# Designing a minibinder against a peptidase C39-like protein

The surface this binder covers has two neighboring parts: strands near the start of the target chain, bearing aromatic side chains and a serine, and a helix that presents a phenylalanine and a lysine before running into a loop. The target is a peptidase C39-like domain-containing protein from an Alphaproteobacteria bacterium, and the sequence used may be just one domain of it.

Target sequence: MGWFSRFTRFGDAHMVYGQERDNSCGLASIMMVVFKINKLKPGAQALHTENAVIKTFTDTLGYAPQVGTNQAGTTGSELVKVLNKLNVGKWEYHVCGDAGVAGKIIDSVGTDIFSFGSAAIANAIGRGAPIICGTDWDVAGGHWVVVDTVNNFFGSLYASVNDPWDADVHITPIKRGSTVRYIAEKAKTSWDAGGLRHEYAAKPSGGKMSDVVVKVG

The starting design is a 64-residue minibinder that meets this surface mainly through its second and third helices.

Starting sequence: MKANKKAVLEALAANPRARRQLAVYQREYANGEVTEEYFWFMVKALVKTTFGPDAIDDDDGELE

Computed backbone of the complex, before any changes:
Amino acid sequence: MGWFSRFTRFGDAHMVYGQERDNSCGLASIMMVVFKINKLKPGAQALHTENAVIKTFTDTLGYAPQVGTNQAGTTGSELVKVLNKLNVGKWEYHVCGDAGVAGKIIDSVGTDIFSFGSAAIANAIGRGAPIICGTDWDVAGGHWVVVDTVNNFFGSLYASVNDPWDADVHITPIKRGSTVRYIAEKAKTSWDAGGLRHEYAAKPSGGKMSDVVVKVG
Amino acid sequence: MKANKKAVLEALAANPRARRQLAVYQREYANGEVTEEYFWFMVKALVKTTFGPDAIDDDDGELE
Repeated sequence: MGWFSRFTRFGDAHMVYGQERDNSCGLASIMMVVFKINKLKPGAQALHTENAVIKTFTDTLGYAPQVGTNQAGTTGSELVKVLNKLNVGKWEYHVCGDAGVAGKIIDSVGTDIFSFGSAAIANAIGRGAPIICGTDWDVAGGHWVVVDTVNNFFGSLYASVNDPWDADVHITPIKRGSTVRYIAEKAKTSWDAGGLRHEYAAKPSGGKMSDVVVKVG
Repeated sequence: MKANKKAVLEALAANPRARRQLAVYQREYANGEVTEEYFWFMVKALVKTTFGPDAIDDDDGELE
């Protein structure tokens, strides 16, 4: 699959890595955030191939990542350990709460930026940092994606979700103080000359973005 | 066969969608927001996305 150059209807451009293995979405997300951070640093090295990040993972953790078909994938703690070895800042893993009851309680006593996916995304992008988000699909299973941009369109906020599954950028609305629901579908403004490994159906299952791997320093 | 940098930019500029995305990358490079190495990496990815995976050699960063 490899690297794709994607363009959204908001005019933003994205370098998206298409995962080469069925469960390598976490590693592909690392590759994308490393690219997005290091493009500003003279002489910085990029993780251009999935094999390079697999080697980094194995060297860091002492075991191979479970990225193949029918394997479990990678955990947020594993992604943090790899990112913290890559000289791209300090990273942490957090589980975000629901905006419902938790949102009301937090608003009365103060705001915790990790209690809601929308708050974690807004805070990271406001600091100029990309963020890795974990989606728990309604049906089953999880998925890692990267948000690098939040667009404001007449007061409504939209996250640009760089998705390694189909190597594309999907637009997801976000609301302050709410959970983020991701419904993956092909972006209408992207183009592709072929080479996609995976595609979403026209009506794919949605999911809740409840996990984050976030740059804190 | 190494791709010619001038020819690559001209081919992208002739394609309306690729031209707009190229302009974003060129502006980033001109403003010091990306390194030269990352600029050409992004241009190479744009060529493959626009014209197909076989339009340019897979040799990383080698444009002439």

Every structure and binding outcome here is a computed prediction, with no measurement behind it. Each step makes one or more replacements in the template, meaning the best binder so far, and they carry forward only if the variant improves on it.

1. What happens on changing arginine 20 to lysine, glutamate 33 to alanine and aspartate 54 to lysine? The variant is predicted to bind more tightly and becomes the template. In the binder's second helix, Arg20 had no lasting contact, whereas Lys20 rests against target Phe7, plausibly through its hydrocarbon stem. In the binder's loops, position 33 still only grazes target Lys39 and Leu40, and position 54 stays free. The new contact may explain the gain, but no replacement is tested alone.

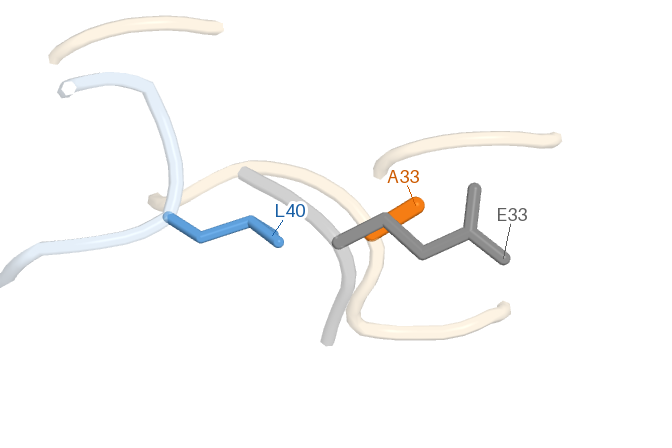
Glutamate 33 to alanine beside target Leu40, with the old side chain in gray, the new one in orange and the target in blue. The close-ups each come from a single predicted structure, whose polar contacts are dashed; a bond that most other predictions lack is treated as absent in the text.

2. How does the binder take arginine 17 to valine, glutamine 21 to isoleucine and alanine 45 to arginine? It is far less likely to bind, by the model, and has no reliable placement. In the template, loop residue Arg17 lies against target Trp191, Gln21 hydrogen-bonds to target Ser5 and the Arg6 backbone, and Ala45 fits against target Trp3 and Met15. Isoleucine cannot make those bonds, and arginine may crowd the alanine's greasy niche.

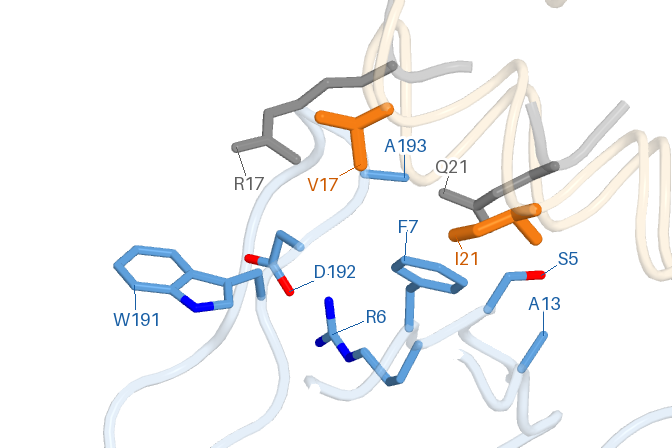
Glutamine 21 to isoleucine and arginine 17 to valine, with target Ser5, Arg6, Phe7 and Trp191.

3. What about valine 24 to proline, glutamate 37 to aspartate and leucine 46 to glycine? The calculation strongly disfavors them and settles on no convincing complex. Template Val24 touches target Phe7 and Ala13, Leu46 meets target Ser5, and Glu37 only brushes the target loop. Proline and glycine both tend to destabilize helices, so the binder's second and third helices may lose shape as well as packing.

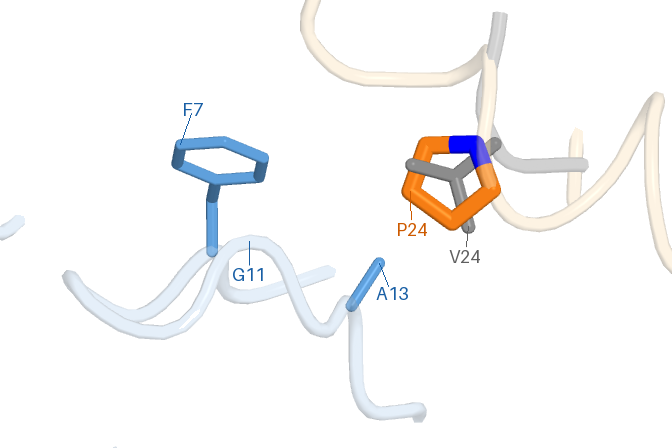
Valine 24 to proline, near target Phe7, Gly11 and Ala13.

4. What follows from glutamate 37 to proline, leucine 46 to tyrosine and threonine 49 to leucine? A much weaker binder is expected, with its position left uncertain. All three sit in the binder's third helix, where Thr49 touches target Phe4 and hydrogen-bonds to the backbone of target Ser5 and Ala193. Losing its hydroxyl, crowding position 46 or straining the helix with proline could each contribute.

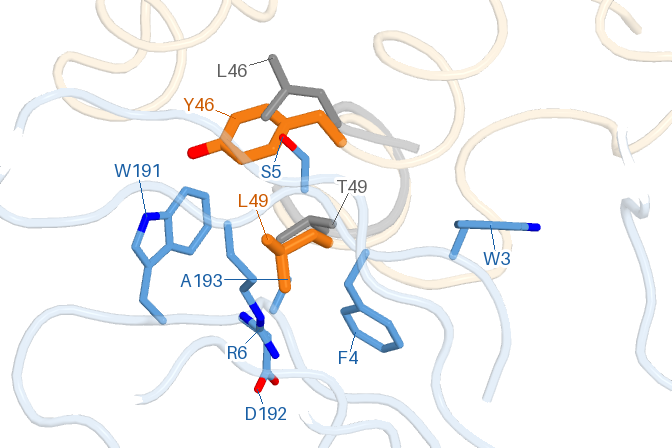
Threonine 49 to leucine and leucine 46 to tyrosine, overlaid on the template's pose near target Phe4, Ser5 and Ala193.

5. Where do glutamate 28 to glutamine, alanine 33 to glutamate and phenylalanine 51 to isoleucine lead? This design is predicted to bind far more weakly, without a dependable bound arrangement. Template Glu28, in the second helix, forms a salt bridge with target Lys39 that neutral glutamine cannot reproduce. Binder Ala33 and Phe51 hardly reach the target, though the phenylalanine might support the binder's own fold.

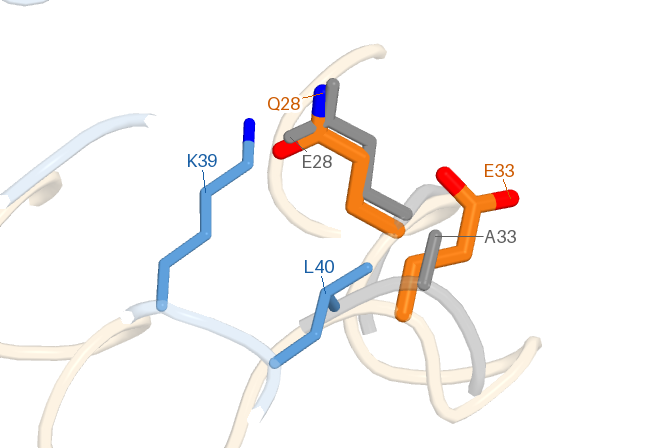
Alanine 33 to glutamate and glutamate 28 to glutamine, beside target Lys39 and Leu40.

6. And if alanine 33 to glutamate comes with tyrosine 38 to histidine and threonine 50 to leucine? By the model, binding becomes much less likely, and no trustworthy complex emerges. In the template's third helix, Tyr38 covers target Phe35, Asn38 and Lys39, while Thr50 meets target Trp191. The smaller, more polar histidine may fill the tyrosine's place poorly, although its effect cannot be separated from the others.

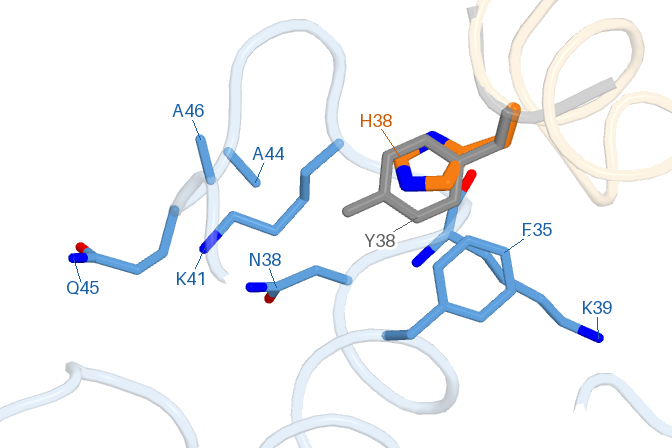
Tyrosine 38 to histidine, among target Phe35, Asn38, Lys39 and Ala46.

7. What does glutamate 37 to tyrosine do alone? The result is expected to be a stronger binder and takes over as the template. Binder Glu37, early in the third helix, only skimmed target Gly43 and Ala44. Tyr37 lies against target Gln45 and Ala46 and hydrogen-bonds to the Ala46 backbone and His48. Binder Tyr38 also gains bonds to that loop's backbone, while binder Thr35 leaves target Pro42. A ring tipped with a hydroxyl seems to suit the loop by offering both packing and polar partners.

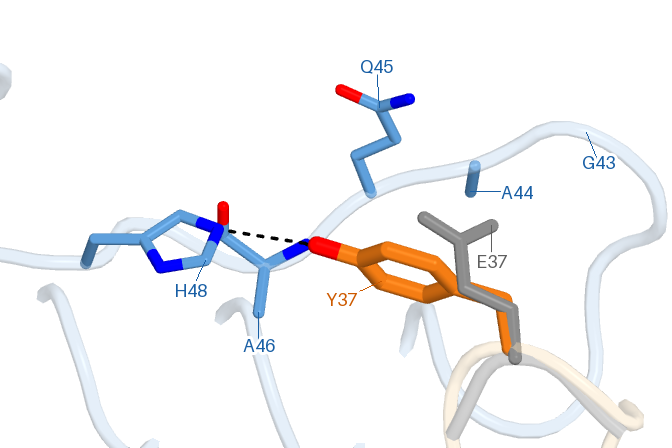
Glutamate 37 to tyrosine, with target Gln45, Ala46 and His48.

8. How do arginine 17 to leucine, glutamate 28 to glutamine and tyrosine 37 to glutamate fare? They are heavily disfavored by the calculation. Binder position 17 trades target Trp191 for Phe7, and position 28 stays marginal to target Lys39. Binder Glu37 holds no steady contact, and its neighbor Tyr38 loses its bonds to the backbone of target Gln45 and Ala46. Releasing that loop is a likely part of the cost, despite new contacts from binder Lys48 to target Met1 and Phe4.

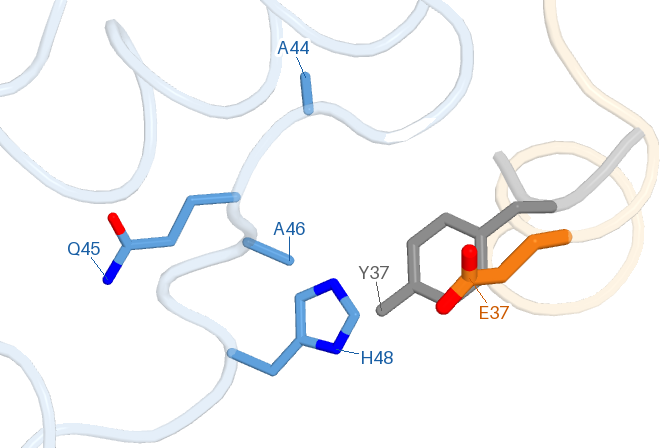
Tyrosine 37 to glutamate, beside target Ala44, Gln45, Ala46 and His48.

9. What comes of glutamine 21 to leucine, valine 34 to isoleucine and tyrosine 37 to threonine? Predicted binding is much weaker, and the binder cannot be placed with confidence. Leucine cannot keep Gln21's hydrogen bond to target Ser5, and threonine is probably too short to span the loop as Tyr37 does. The replacement at binder Val34, a loop residue against target Lys39, looks milder but cannot be cleared.

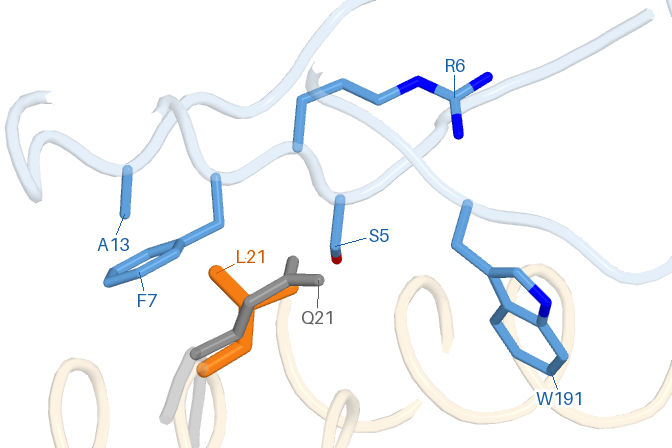
Glutamine 21 to leucine, near target Ser5, Arg6 and Phe7.

10. What is the effect of arginine 17 to lysine, valine 24 to serine and tyrosine 37 to glutamate? The variant is expected to be a far weaker binder. Binder Lys17 keeps target Trp191 and adds Ser190, and binder Glu28 regains its salt bridge to target Lys39. However, Ser24 gives up the valine's contact with target Ala13, and Glu37 merely grazes target Ala44. The lost packing and tyrosine hydrogen bonds apparently outweigh the additions.

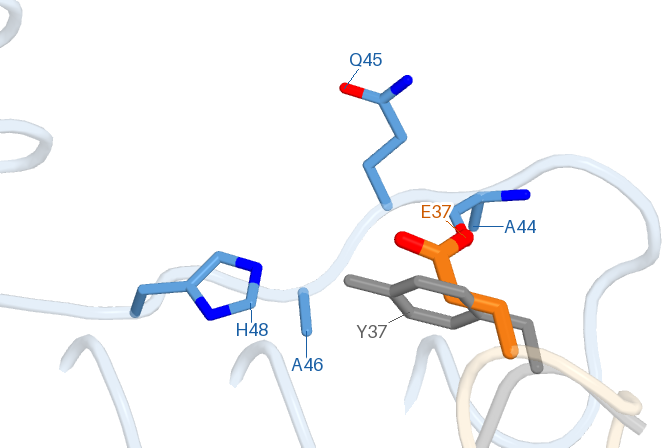
Tyrosine 37 to glutamate, facing target loop residues Ala44, Gln45, Ala46 and His48.

11. How about lysine 20 to leucine, methionine 42 to phenylalanine and aspartate 59 to leucine? The model makes this design far less likely to bind, and the contacts do not show why. Binder position 20 still meets target Phe7, position 42 still meets target Met15 and Phe35, and loop position 59 loses only a faint touch on target His48. Perhaps a rigid ring fits the third helix's contact face less well than flexible methionine.

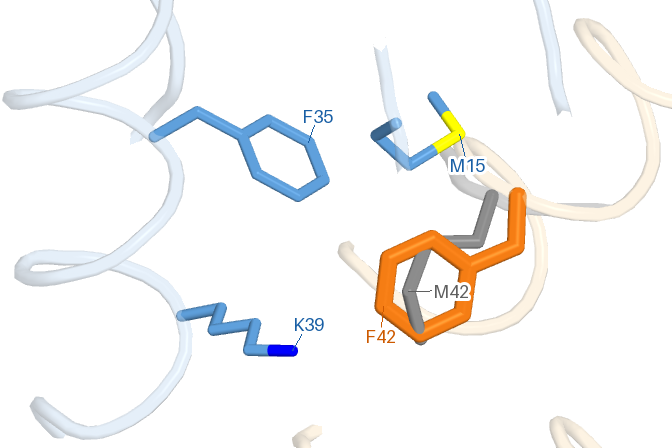
Methionine 42 to phenylalanine, with target Met15, Phe35 and Lys39.

12. What does aspartate 60 to glutamine bring? Predicted binding is about the same, so the template stays. Asp60, in the binder's tail, rests against target His48, while Gln60 finds no regular partner. That peripheral contact seems to count for little.

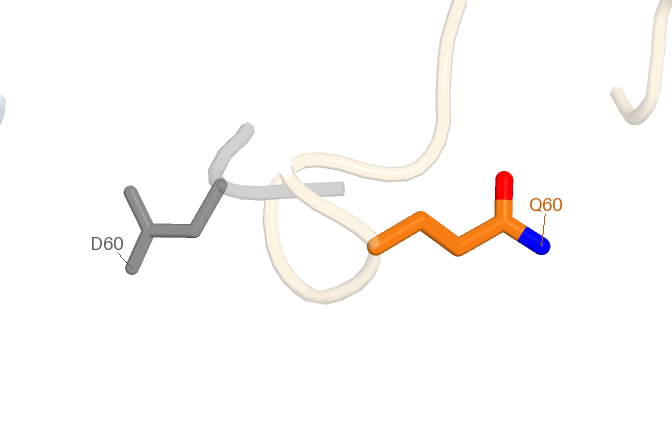
Aspartate 60 to glutamine, with the old binder overlaid on the new pose and no target residue near enough to draw.

13. What happens with tyrosine 38 to leucine? The design is predicted to bind much more weakly. Binder Tyr38 spans target Phe35, Asn38, Lys39, Gln45 and Ala46, hydrogen-bonding to the backbone of the last two; leucine keeps only Lys39. Binder Thr35 and Tyr37 also lose their bonds to the target backbone, and gains such as binder Glu28's salt bridge do not compensate. This lone replacement suggests that the site needs the tyrosine's broad ring and hydroxyl, beyond simple greasiness.

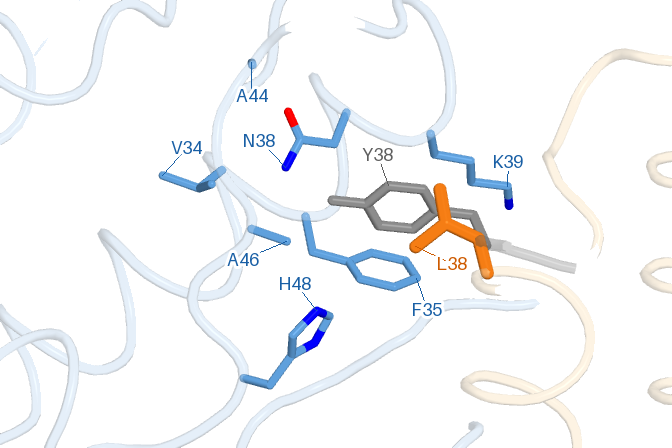
Tyrosine 38 to leucine, among target Phe35, Asn38, Lys39 and Ala46.

14. Where do alanine 14 to lysine, threonine 35 to lysine and isoleucine 56 to leucine take the design? It is favored by the calculation, and all three enter the template. Binder positions 14, in the first helix, and 56, in a loop, have no steady target contact before or after. Loop position 35 loses its backbone bond to target Lys39, but binder Glu28 forms a salt bridge with that lysine, and binder Tyr38 adds a bond to the target's Ala44 backbone. A small resettling may explain the gain, though no single replacement can be credited.

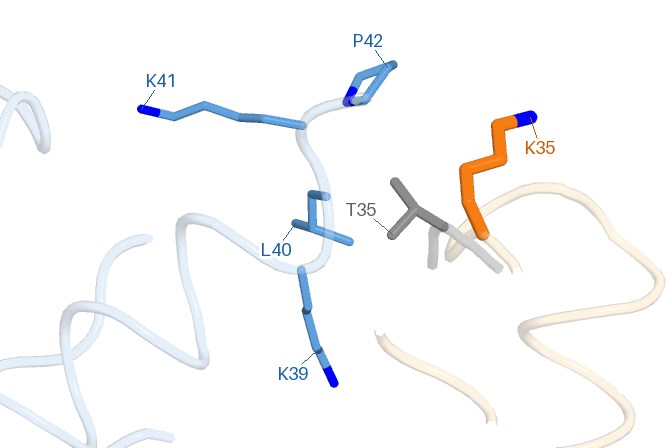
Threonine 35 to lysine, near target Lys39, Leu40, Lys41 and Pro42.

15. How does lysine 48 to phenylalanine turn out? A much weaker binder is expected, with no reliable pose. Template Lys48, in the third helix, has no stable target contact, so lost contacts do not explain this. An aromatic ring might disturb nearby packing, or the charge might matter to the binder itself.

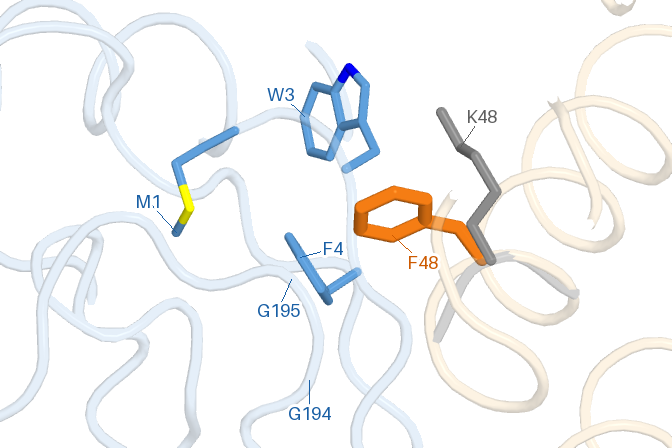
Lysine 48 to phenylalanine, overlaid on the template's pose near target Met1, Trp3 and Phe4.

16. What does alanine 3 to lysine do? The calculation sees essentially no difference, and the replacement is not kept. Neither side chain engages the target from the binder's opening loop, which fits the neutral result.

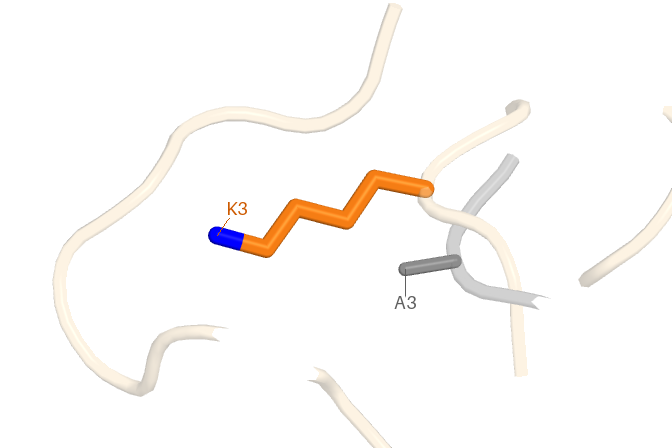
Alanine 3 to lysine, with no target residue close enough to show.

The best design comes from step 14. It carries lysines at 14, 20, 35 and 54, along with Ala33, Tyr37 and Leu56. Its modelled interface is confident, and it is predicted to bind far more tightly than the start.

Final sequence: MKANKKAVLEALAKNPRARKQLAVYQREYANGAVKEYYFWFMVKALVKTTFGPKALDDDDGELE

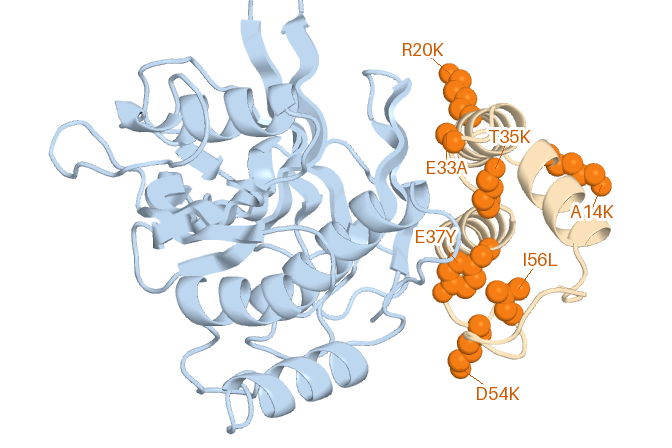
The final complex, with the target in pale blue, the binder in pale orange and side chains that differ from the start as orange spheres.

Against this target, the predictions most clearly favor tyrosines at binder positions 37 and 38, each supported by a lone replacement. Together they cover the target's helix and loop and hydrogen-bond to the loop backbone and His48. Beside them, binder Phe41, Met42 and a small Ala45 make a hydrophobic face for target Trp3, Met15 and Phe35.

The favored design also offers hydrogen-bonding Gln21, Tyr25 and Thr49 to target Ser5, packing from Lys20 and Val24 to target Phe7 and Ala13, and an acidic Glu28 to target Lys39, though none of these is tested alone. The predictions argue against trading either loop-binding tyrosine for a smaller residue, against phenylalanine at binder position 48 and, less directly, against proline or glycine in the contact helices or greasy replacements for the polar partners of target Ser5.